A histidine near the N-terminus of the target sits where two loops of the starting nanobody (VHH), CDR1 and CDR3, meet. The target is a BlaI/MecI/CopY family transcriptional regulator from Halobacteria, possibly just one domain of it.

Target sequence: MGKSHENLLEVLLELDRYVRNNESFVTVSDLHLYMGSDYDMSERTVRRCLDEMEKKAYVESREVGNTTVYVVYDDSLLPDSEVLY

Starting nanobody: QVQLQESGGGLVQAGGSLRLSCAASGSISSINVMGWYRQAPGKQRELVAAIFSSGKIKYANSVKGRFTISRDNAANTVYLQMNSLKPEDTAVYYCNVLEVDDGLDIRDYWGQGTQVTVSS

In silico complex, binder last:
Amino acid sequence: MGKSHENLLEVLLELDRYVRNNESFVTVSDLHLYMGSDYDMSERTVRRCLDEMEKKAYVESREVGNTTVYVVYDDSLLPDSEVLY
Amino acid sequence: QVQLQESGGGLVQAGGSLRLSCAASGSISSINVMGWYRQAPGKQRELVAAIFSSGKIKYANSVKGRFTISRDNAANTVYLQMNSLKPEDTAVYYCNVLEVDDGLDIRDYWGQGTQVTVSS
């Protein structure tokens, strides 16, 4: 019941960590690999979470050839400054 | 509306220990993750540790084996036990809460930060 909601938080947390340490964009496969087995999450579930995050404007999807790439602007999903009060 | 109050930072010698606490007031959804980030001067804020409402835990590789995160769900409080501290652990440590509601809206909350300084 709450697993799908927790999956969204897991993907958001790991995507933020990914973009801080790598590129500000990612494919589903790359993020899934980065998350590893600790989350017990399929690629299909990762994609579903990314699509939901796009609906909430956390990411923007773009088509590059036959591949969907998800882009995060500003190199983070969780801002770095106190300006967020 | 959730407010976060951090405590426990300070100055400590290398090899020492500190325990950070962060109490969340207000209403938090049952599906959430509480955690700690840190930011050293000139660096980006980075995840230190996170603990999900399910009990699942994530640590940054640099702190595994030295830091322990825990939570008291009844008190909406998260703790970070920091042992074997090193000068490179010096940073402002920020408490963070992410929550998701039934409508899949995500909210994030941040504390004001607490300074941890580890001297050699």

None of these binders has been made or assayed; all structures and outcomes are computed. Numbering runs sequentially along each chain, without an antibody scheme.

That histidine, His5, shares a helix with the target's Leu8, Leu9, Leu12 and Leu13 and the acidic Glu6, Glu10 and Glu14. The binder's CDR3 lies mainly along the leucines, while CDR2 faces the glutamates. Every trial mutates the current lead, the best binder so far, and is compared with it.

Q: What happens when CDR3's Asp105 changes to Glu?

A: Predicted binding is about the same, and the starting design remains the current lead. Both acids form a salt bridge with the target's Lys56, so the extra methylene seems to fit without adding anything.

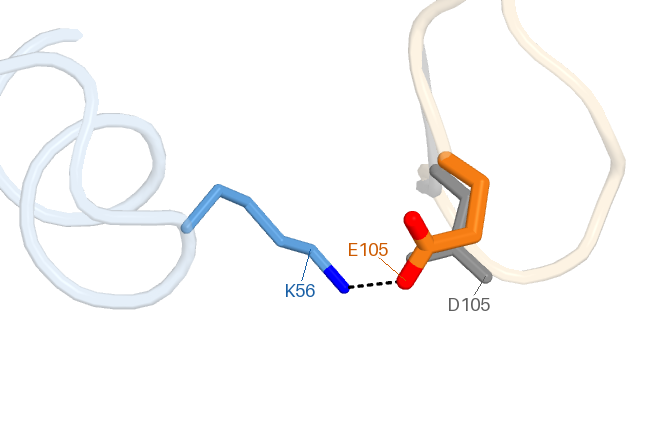
Asp105 to Glu beside target Lys56, with the old side chain in gray, the new one in orange and target residues in blue. In every panel, a dashed line is a polar contact in that particular model; the discussion ignores those that don't recur across predictions.

Q: How does Asp101 to Tyr, also in CDR3, fare?

A: It is predicted to bind worse and is dropped. Asp101 has a backbone hydrogen bond to the target's His5, which tyrosine only grazes. The binder's Asp105 also loses its salt bridge, and Ile31 and Ile106 lose some packing, suggesting that the bulky ring unsettles its surroundings.

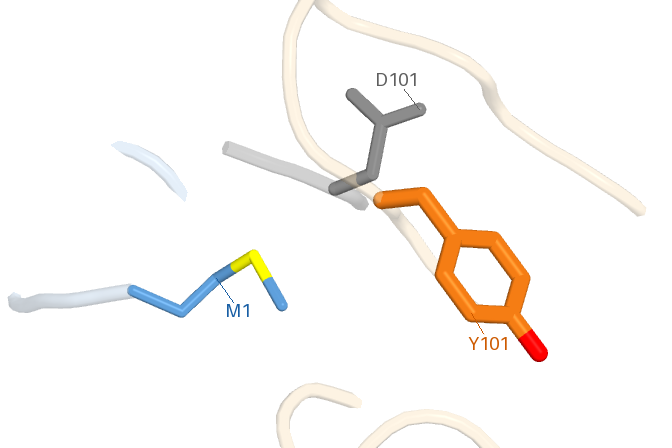
Asp101 to Tyr, shown with target Met1.

Q: What comes of Lys56 to Arg in the binder's CDR2?

A: The mutation is computed to be roughly neutral, so lysine stays. Arginine keeps the salt bridge to the target's Glu10 and the packing against Tyr39, and adds a hydrogen bond to the backbone of Asp38. Its positive charge still lies near the target's Lys3, however, and the binder's Phe52 loses contact with Glu6, so gains and losses may cancel.

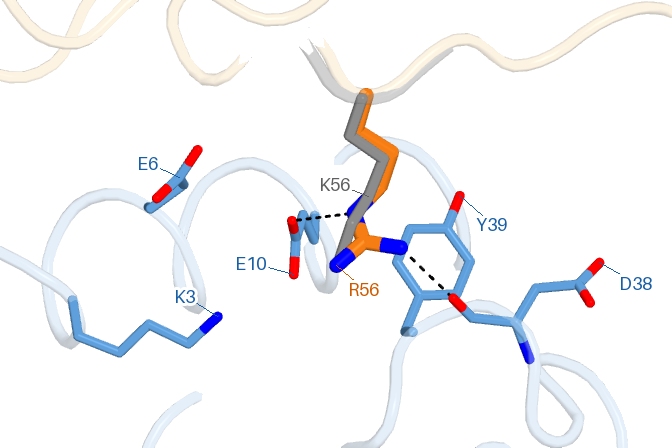
Lys56 to Arg among target Lys3, Glu6, Glu10, Asp38 and Tyr39.

Q: And Ser54 to Lys, in the same loop?

A: This is expected to hurt and is not kept. Serine's hydrogen bond to the target's Glu6 gives way to simple packing, with no salt bridge despite the opposite charges. The binder's nearby Lys56 also loses its bridge to Glu10. A short polar side chain probably suits this spot better.

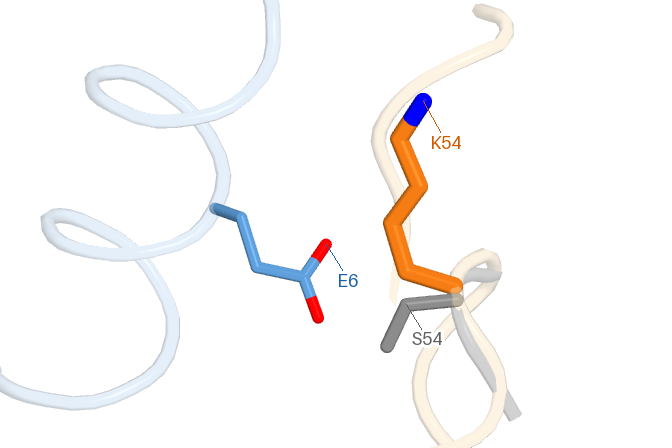
Ser54 to Lys next to target Glu6.

Q: What if CDR3 takes Leu104 to Ile together with Asp105 to Asn?

A: Little change in binding is predicted, and neither is adopted. Isoleucine keeps leucine's contact with the target's His5 but not with Glu52. Asparagine replaces the salt bridge to the target's Lys56 with a hydrogen bond, hinting that position 105 can do without a charge.

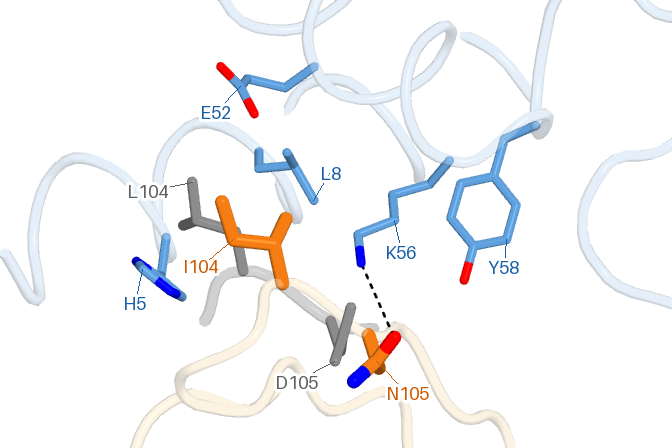
Leu104 to Ile and Asp105 to Asn, with target His5, Leu8, Glu52, Lys56 and Tyr58.

Q: What do Ile31 to His in CDR1 and Val100 to Asn in CDR3 do?

A: The pair is predicted to destabilize the complex and is discarded. Ile31 rests against the target's Gly2, His5 and Glu6, whereas histidine reaches only His5. Asn100 retains valine's packing and hydrogen-bonds to the His5 backbone, but the binder's Asp101 and Leu104 lose their contacts with that residue. Either mutation could be responsible.

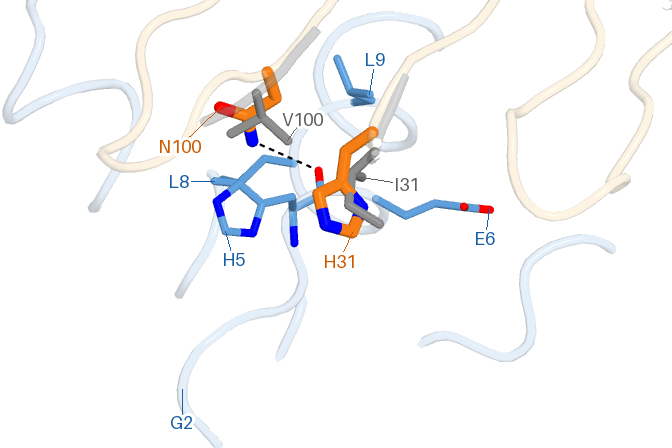
Ile31 to His and Val100 to Asn, with target Gly2, His5, Glu6, Leu8 and Leu9.

Q: How does the binder respond to Glu99 to Ile in CDR3?

A: It is predicted to bind far worse, with no reliable placement on the target, so Glu99 stays. The glutamate only brushes the target's Leu9, and interface contacts do not explain the loss. It may help shape its own loop.

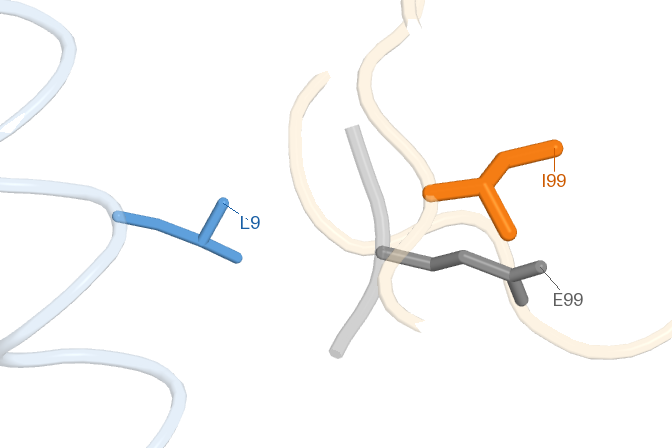
Glu99 to Ile near target Leu9.

Q: What follows from Val33 to Ala in CDR1?

A: The variant is predicted to bind better and becomes the current lead. Valine lightly touches the target's Leu9 and Leu13, and alanine just Leu9. The gains lie elsewhere: the binder's Ser53 makes a backbone hydrogen bond to Glu6, and its Arg45 bonds to the backbone of the target's Pro79, though it also nears the like-charged Arg20. A smaller side chain may let the binder settle more comfortably against the helix.

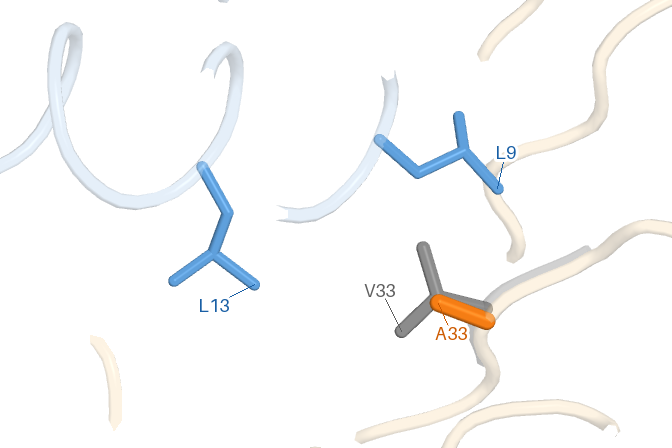
Val33 to Ala facing target Leu9 and Leu13.

Q: With Ala33 in place, what about Ala50 to Leu in CDR2 plus Asp105 to Ser in CDR3?

A: Together they are computed to be highly unfavorable and are set aside; no dependable bound structure emerges. Ala50 lies just within reach of the target's Leu13, where leucine might crowd the interface. Serine cannot form Asp105's salt bridge, but the earlier tolerance of asparagine there casts more suspicion on Leu50, without proving the case.

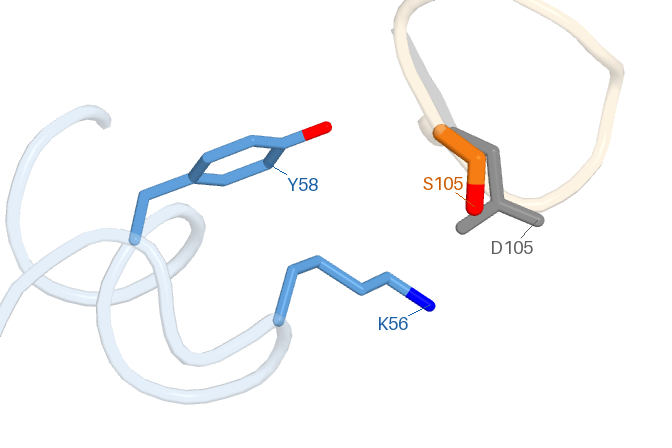
Asp105 to Ser, with target Lys56 and Tyr58.

Q: What is the effect of Ile106 to Glu in CDR3?

A: It is expected to hurt badly, and the current lead stands. Ile106 nestles among the target's Leu8, Leu9, Leu12 and Tyr58, with a backbone hydrogen bond to that tyrosine. The variant has no trustworthy binding position, probably because burying a carboxylate in this hydrophobic patch strips away its water with little in return.

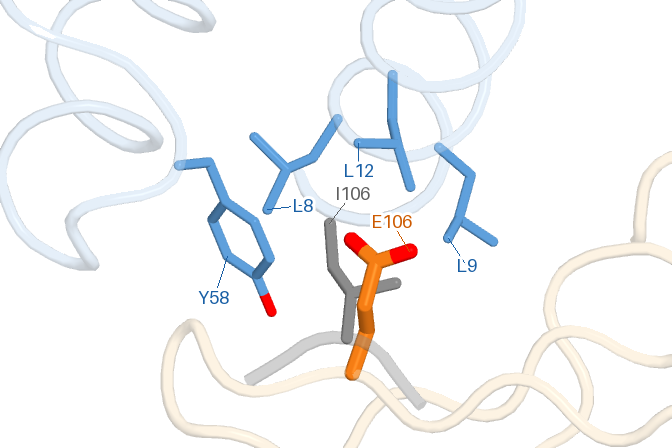
Ile106 to Glu, overlaid on the earlier design's pose, with target Leu8, Leu9, Leu12 and Tyr58.

Q: How do Ala33 to Asn in CDR1 and Phe52 to Gly in CDR2 fare together?

A: They are predicted to destabilize the complex severely, leaving its geometry uncertain, and are rejected. Phe52 spreads its ring over the target's Glu6, Leu9, Glu10 and Tyr39, a surface glycine cannot cover. Asparagine meanwhile brings a larger, polar group to a position near Leu9. Both are plausible causes.

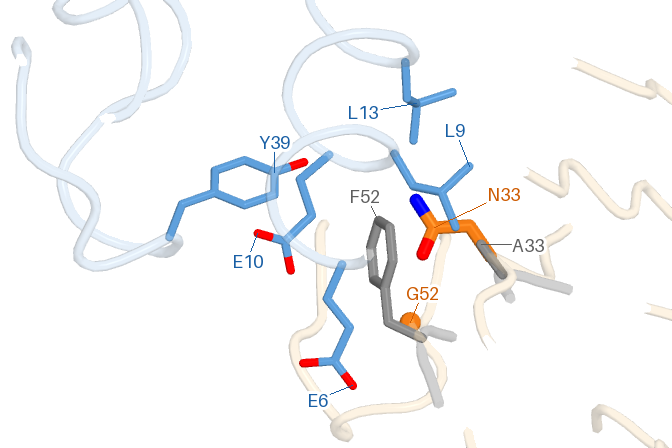
Phe52 to Gly and Ala33 to Asn, with target Glu6, Leu9, Glu10, Leu13 and Tyr39.

Q: What does Lys58 to Pro in CDR2 do?

A: In this trial it is predicted to bind far worse and is not adopted. Lysine forms salt bridges with the target's Glu14 and Asp38 and leans on Tyr39, while sitting close to the positive Arg17. Proline would remove attraction and repulsion alike, but the variant cannot be placed reliably enough to identify a cause.

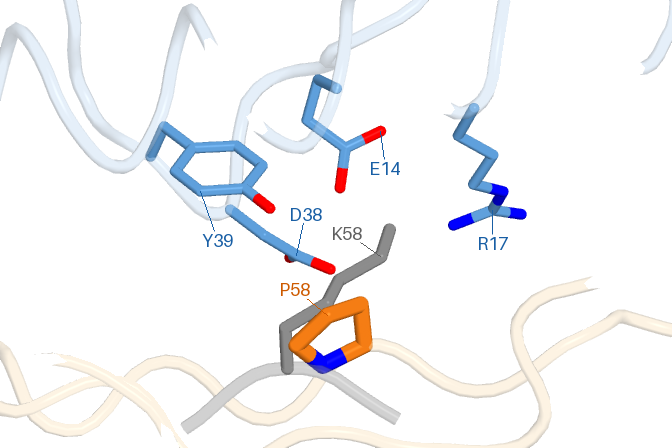
Lys58 to Pro, with target Glu14, Arg17, Asp38 and Tyr39.

Q: What about Ser53 to Arg, also in CDR2?

A: The mutation is computed to be strongly unfavorable, so serine remains. Ser53 hydrogen-bonds to the target's Glu6 through both backbone and side chain. Arginine offers a complementary charge but may be too large for such close quarters; there is no convincing bound model to confirm this.

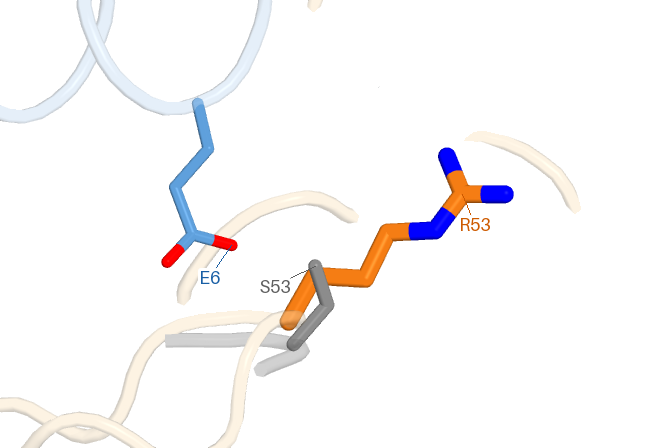
Ser53 to Arg, superimposed on the earlier design's pose, beside target Glu6.

Q: What happens with Ser54 to Val in CDR2 and Glu99 to Met in CDR3?

A: The combination is expected to hurt greatly, gives no credible bound arrangement and is dropped. Ser54 bonds to the target's Glu6 through its backbone and its hydroxyl, and valine lacks that hydroxyl. Glu99 hardly meets the target's Leu9. Both positions have already fared poorly when mutated alone, so either may contribute.

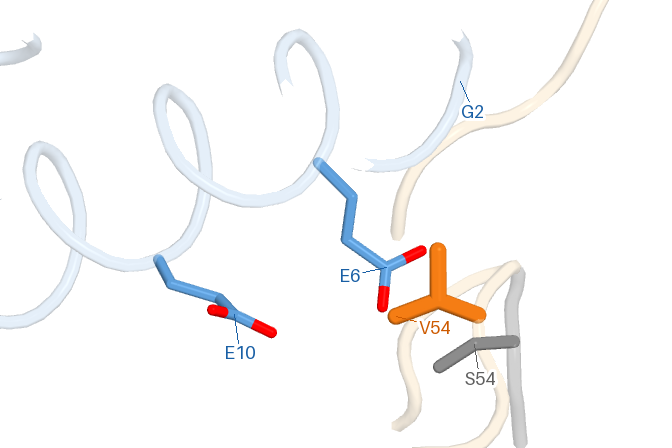
Ser54 to Val, placed on the earlier design's pose, with target Gly2, Glu6 and Glu10.

Q: What results from Leu104 to Phe with Asp108 to Ala, both in CDR3?

A: The pair is predicted to stabilize the complex, and both join Ala33 in the current lead. Where leucine contacts only the target's His5, phenylalanine spans Ser4, His5, Leu8 and Glu52. Ala108 stays against the target's Pro79 but gives up Leu78. The binder's Ile31 and Asp102 now reach Met1, and Asp102 adds a backbone hydrogen bond to His5, although Ser53 loses its backbone bond to Glu6. The broader ring is a likely contributor, but neither mutation is tried alone.

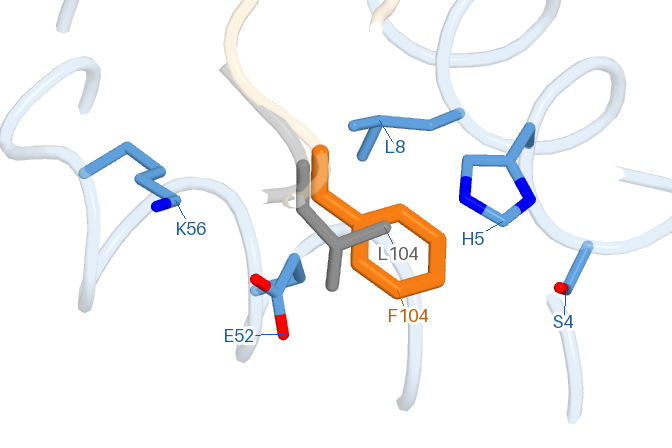
Leu104 to Phe among target Ser4, His5, Leu8, Glu52 and Lys56.

Q: What does Lys58 to Pro do in this background?

A: Here it is predicted to bind better and is carried forward. Proline gives up the salt bridges to the target's Glu14 and Asp38 and scarcely touches the surface, but it removes a positive charge beside Arg17. The binder's Tyr59 gains a backbone hydrogen bond to that arginine. Its Phe52 trades contact with Glu6 for Leu13, and Ser54 switches its hydrogen bond from Glu6 to Glu10.

Relieved repulsion and a resettled CDR2 may account for the gain. The contacts do not explain why the same mutation does so badly without Phe104 and Ala108, so the benefit should not be assumed in other designs.

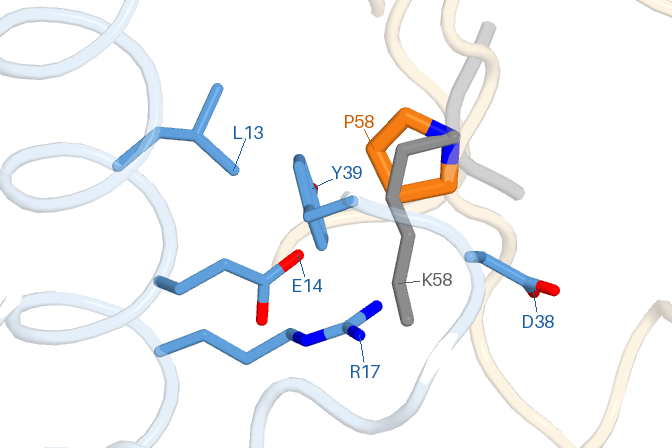
Lys58 to Pro, with target Leu13, Glu14, Arg17, Asp38 and Tyr39.

Q: How do Phe52 to Val in CDR2 and Phe104 to Asn in CDR3 affect binding?

A: They are computed to be very unfavorable, and both phenylalanines stay. Valine touches the target's Glu6 and Glu10 but loses Leu9, Leu13 and Tyr39. Asparagine hydrogen-bonds to His5 and Glu52 yet gives up packing on Ser4, His5 and Leu8. The binder's Ile31 also loses its contacts with Met1, Gly2 and His5. New polar bonds apparently cannot replace so much packing, though each mutation's share is unknown.

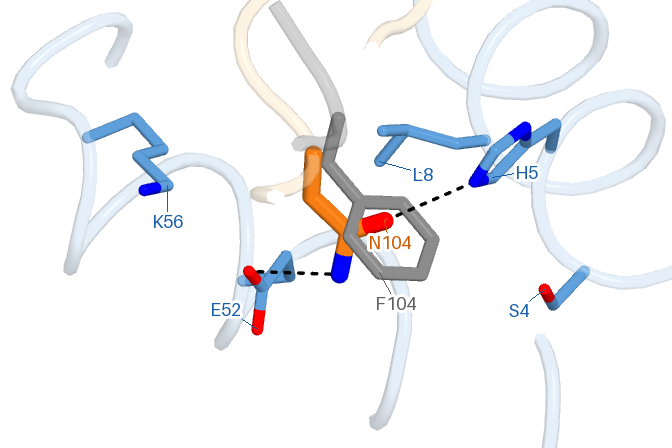
Phe104 to Asn, with target Ser4, His5, Leu8, Glu52 and Lys56.

Q: And Phe104 to Tyr on its own?

A: Predicted binding is essentially unchanged, so the current lead keeps phenylalanine. Tyrosine covers the same target residues, Ser4, His5, Leu8 and Glu52, and adds a hydrogen bond to Ser4. That bond may merely repay the cost of taking a polar group out of water.

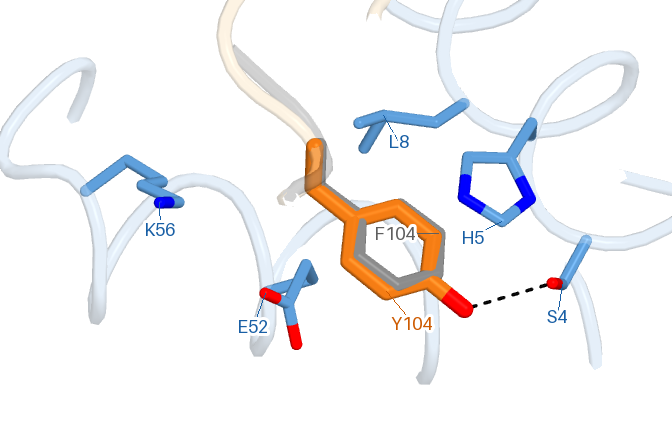
Phe104 to Tyr, with target Ser4, His5, Leu8, Glu52 and Lys56.

Q: What comes of Phe52 to Asp in CDR2 with Leu98 to Tyr in CDR3?

A: This variant is predicted to bind far worse and is discarded. Aspartate loses the ring's packing and puts a negative charge near the target's Glu10. Tyr98 keeps leucine's contacts with the target's Leu9 and Leu13 but not Leu78, and the binder's Ile31 again parts from Met1, Gly2 and His5. Every variant lacking Phe52 fares badly, which suggests the ring matters, though each carries a second mutation.

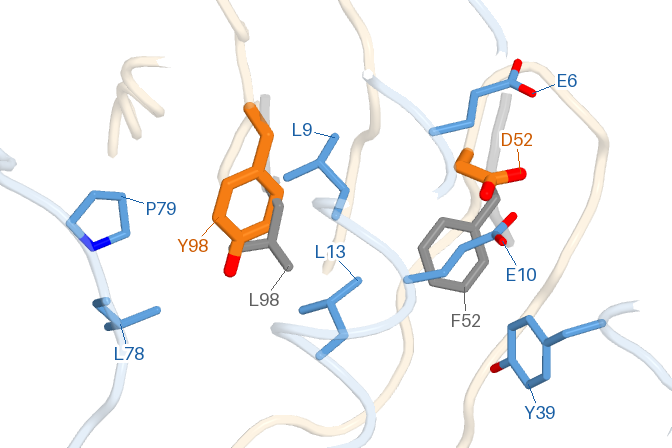
Leu98 to Tyr and Phe52 to Asp, with target Glu6, Leu9, Glu10, Leu13, Tyr39, Leu78 and Pro79.

The best design overall carries Val33 to Ala, Lys58 to Pro, Leu104 to Phe and Asp108 to Ala. It is predicted to bind far better than the starting nanobody, and its interface is modelled with confidence.

Final sequence: QVQLQESGGGLVQAGGSLRLSCAASGSISSINAMGWYRQAPGKQRELVAAIFSSGKIPYANSVKGRFTISRDNAANTVYLQMNSLKPEDTAVYYCNVLEVDDGFDIRAYWGQGTQVTVSS

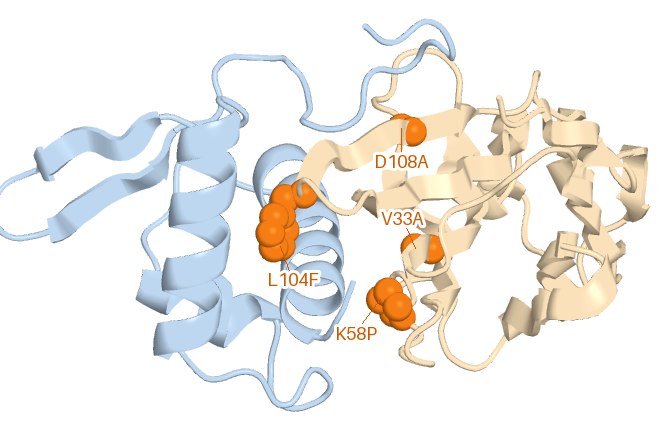
The whole final complex, with the target in pale blue, the binder in pale orange and side chains that differ from the start as orange spheres.

Against this target, the predictions favor hydrophobic coverage of the helix that carries His5. In the binder, that means a nonpolar Ile106 against the leucines and Tyr58, a ring at 52 across Leu9, Leu13 and Tyr39, and Phe or Tyr at 104 beside His5, supported by Ile31, Leu98 and Val100. Small residues are preferred nearby: alanine at 33, probably also at 50, and serines at 53 and 54 by the glutamates. Binder position 56 accepts Lys or Arg opposite Glu10, and 105 accepts Asp, Glu or apparently Asn opposite the target's Lys56. Proline at 58 is favored only in the design that already has Phe104 and Ala108.

The predictions argue against a charge like glutamate's at 106, long basic side chains at 53 or 54, tyrosine at 101, hydrophobic replacements for Glu99, and giving up aromatic packing for small or polar side chains.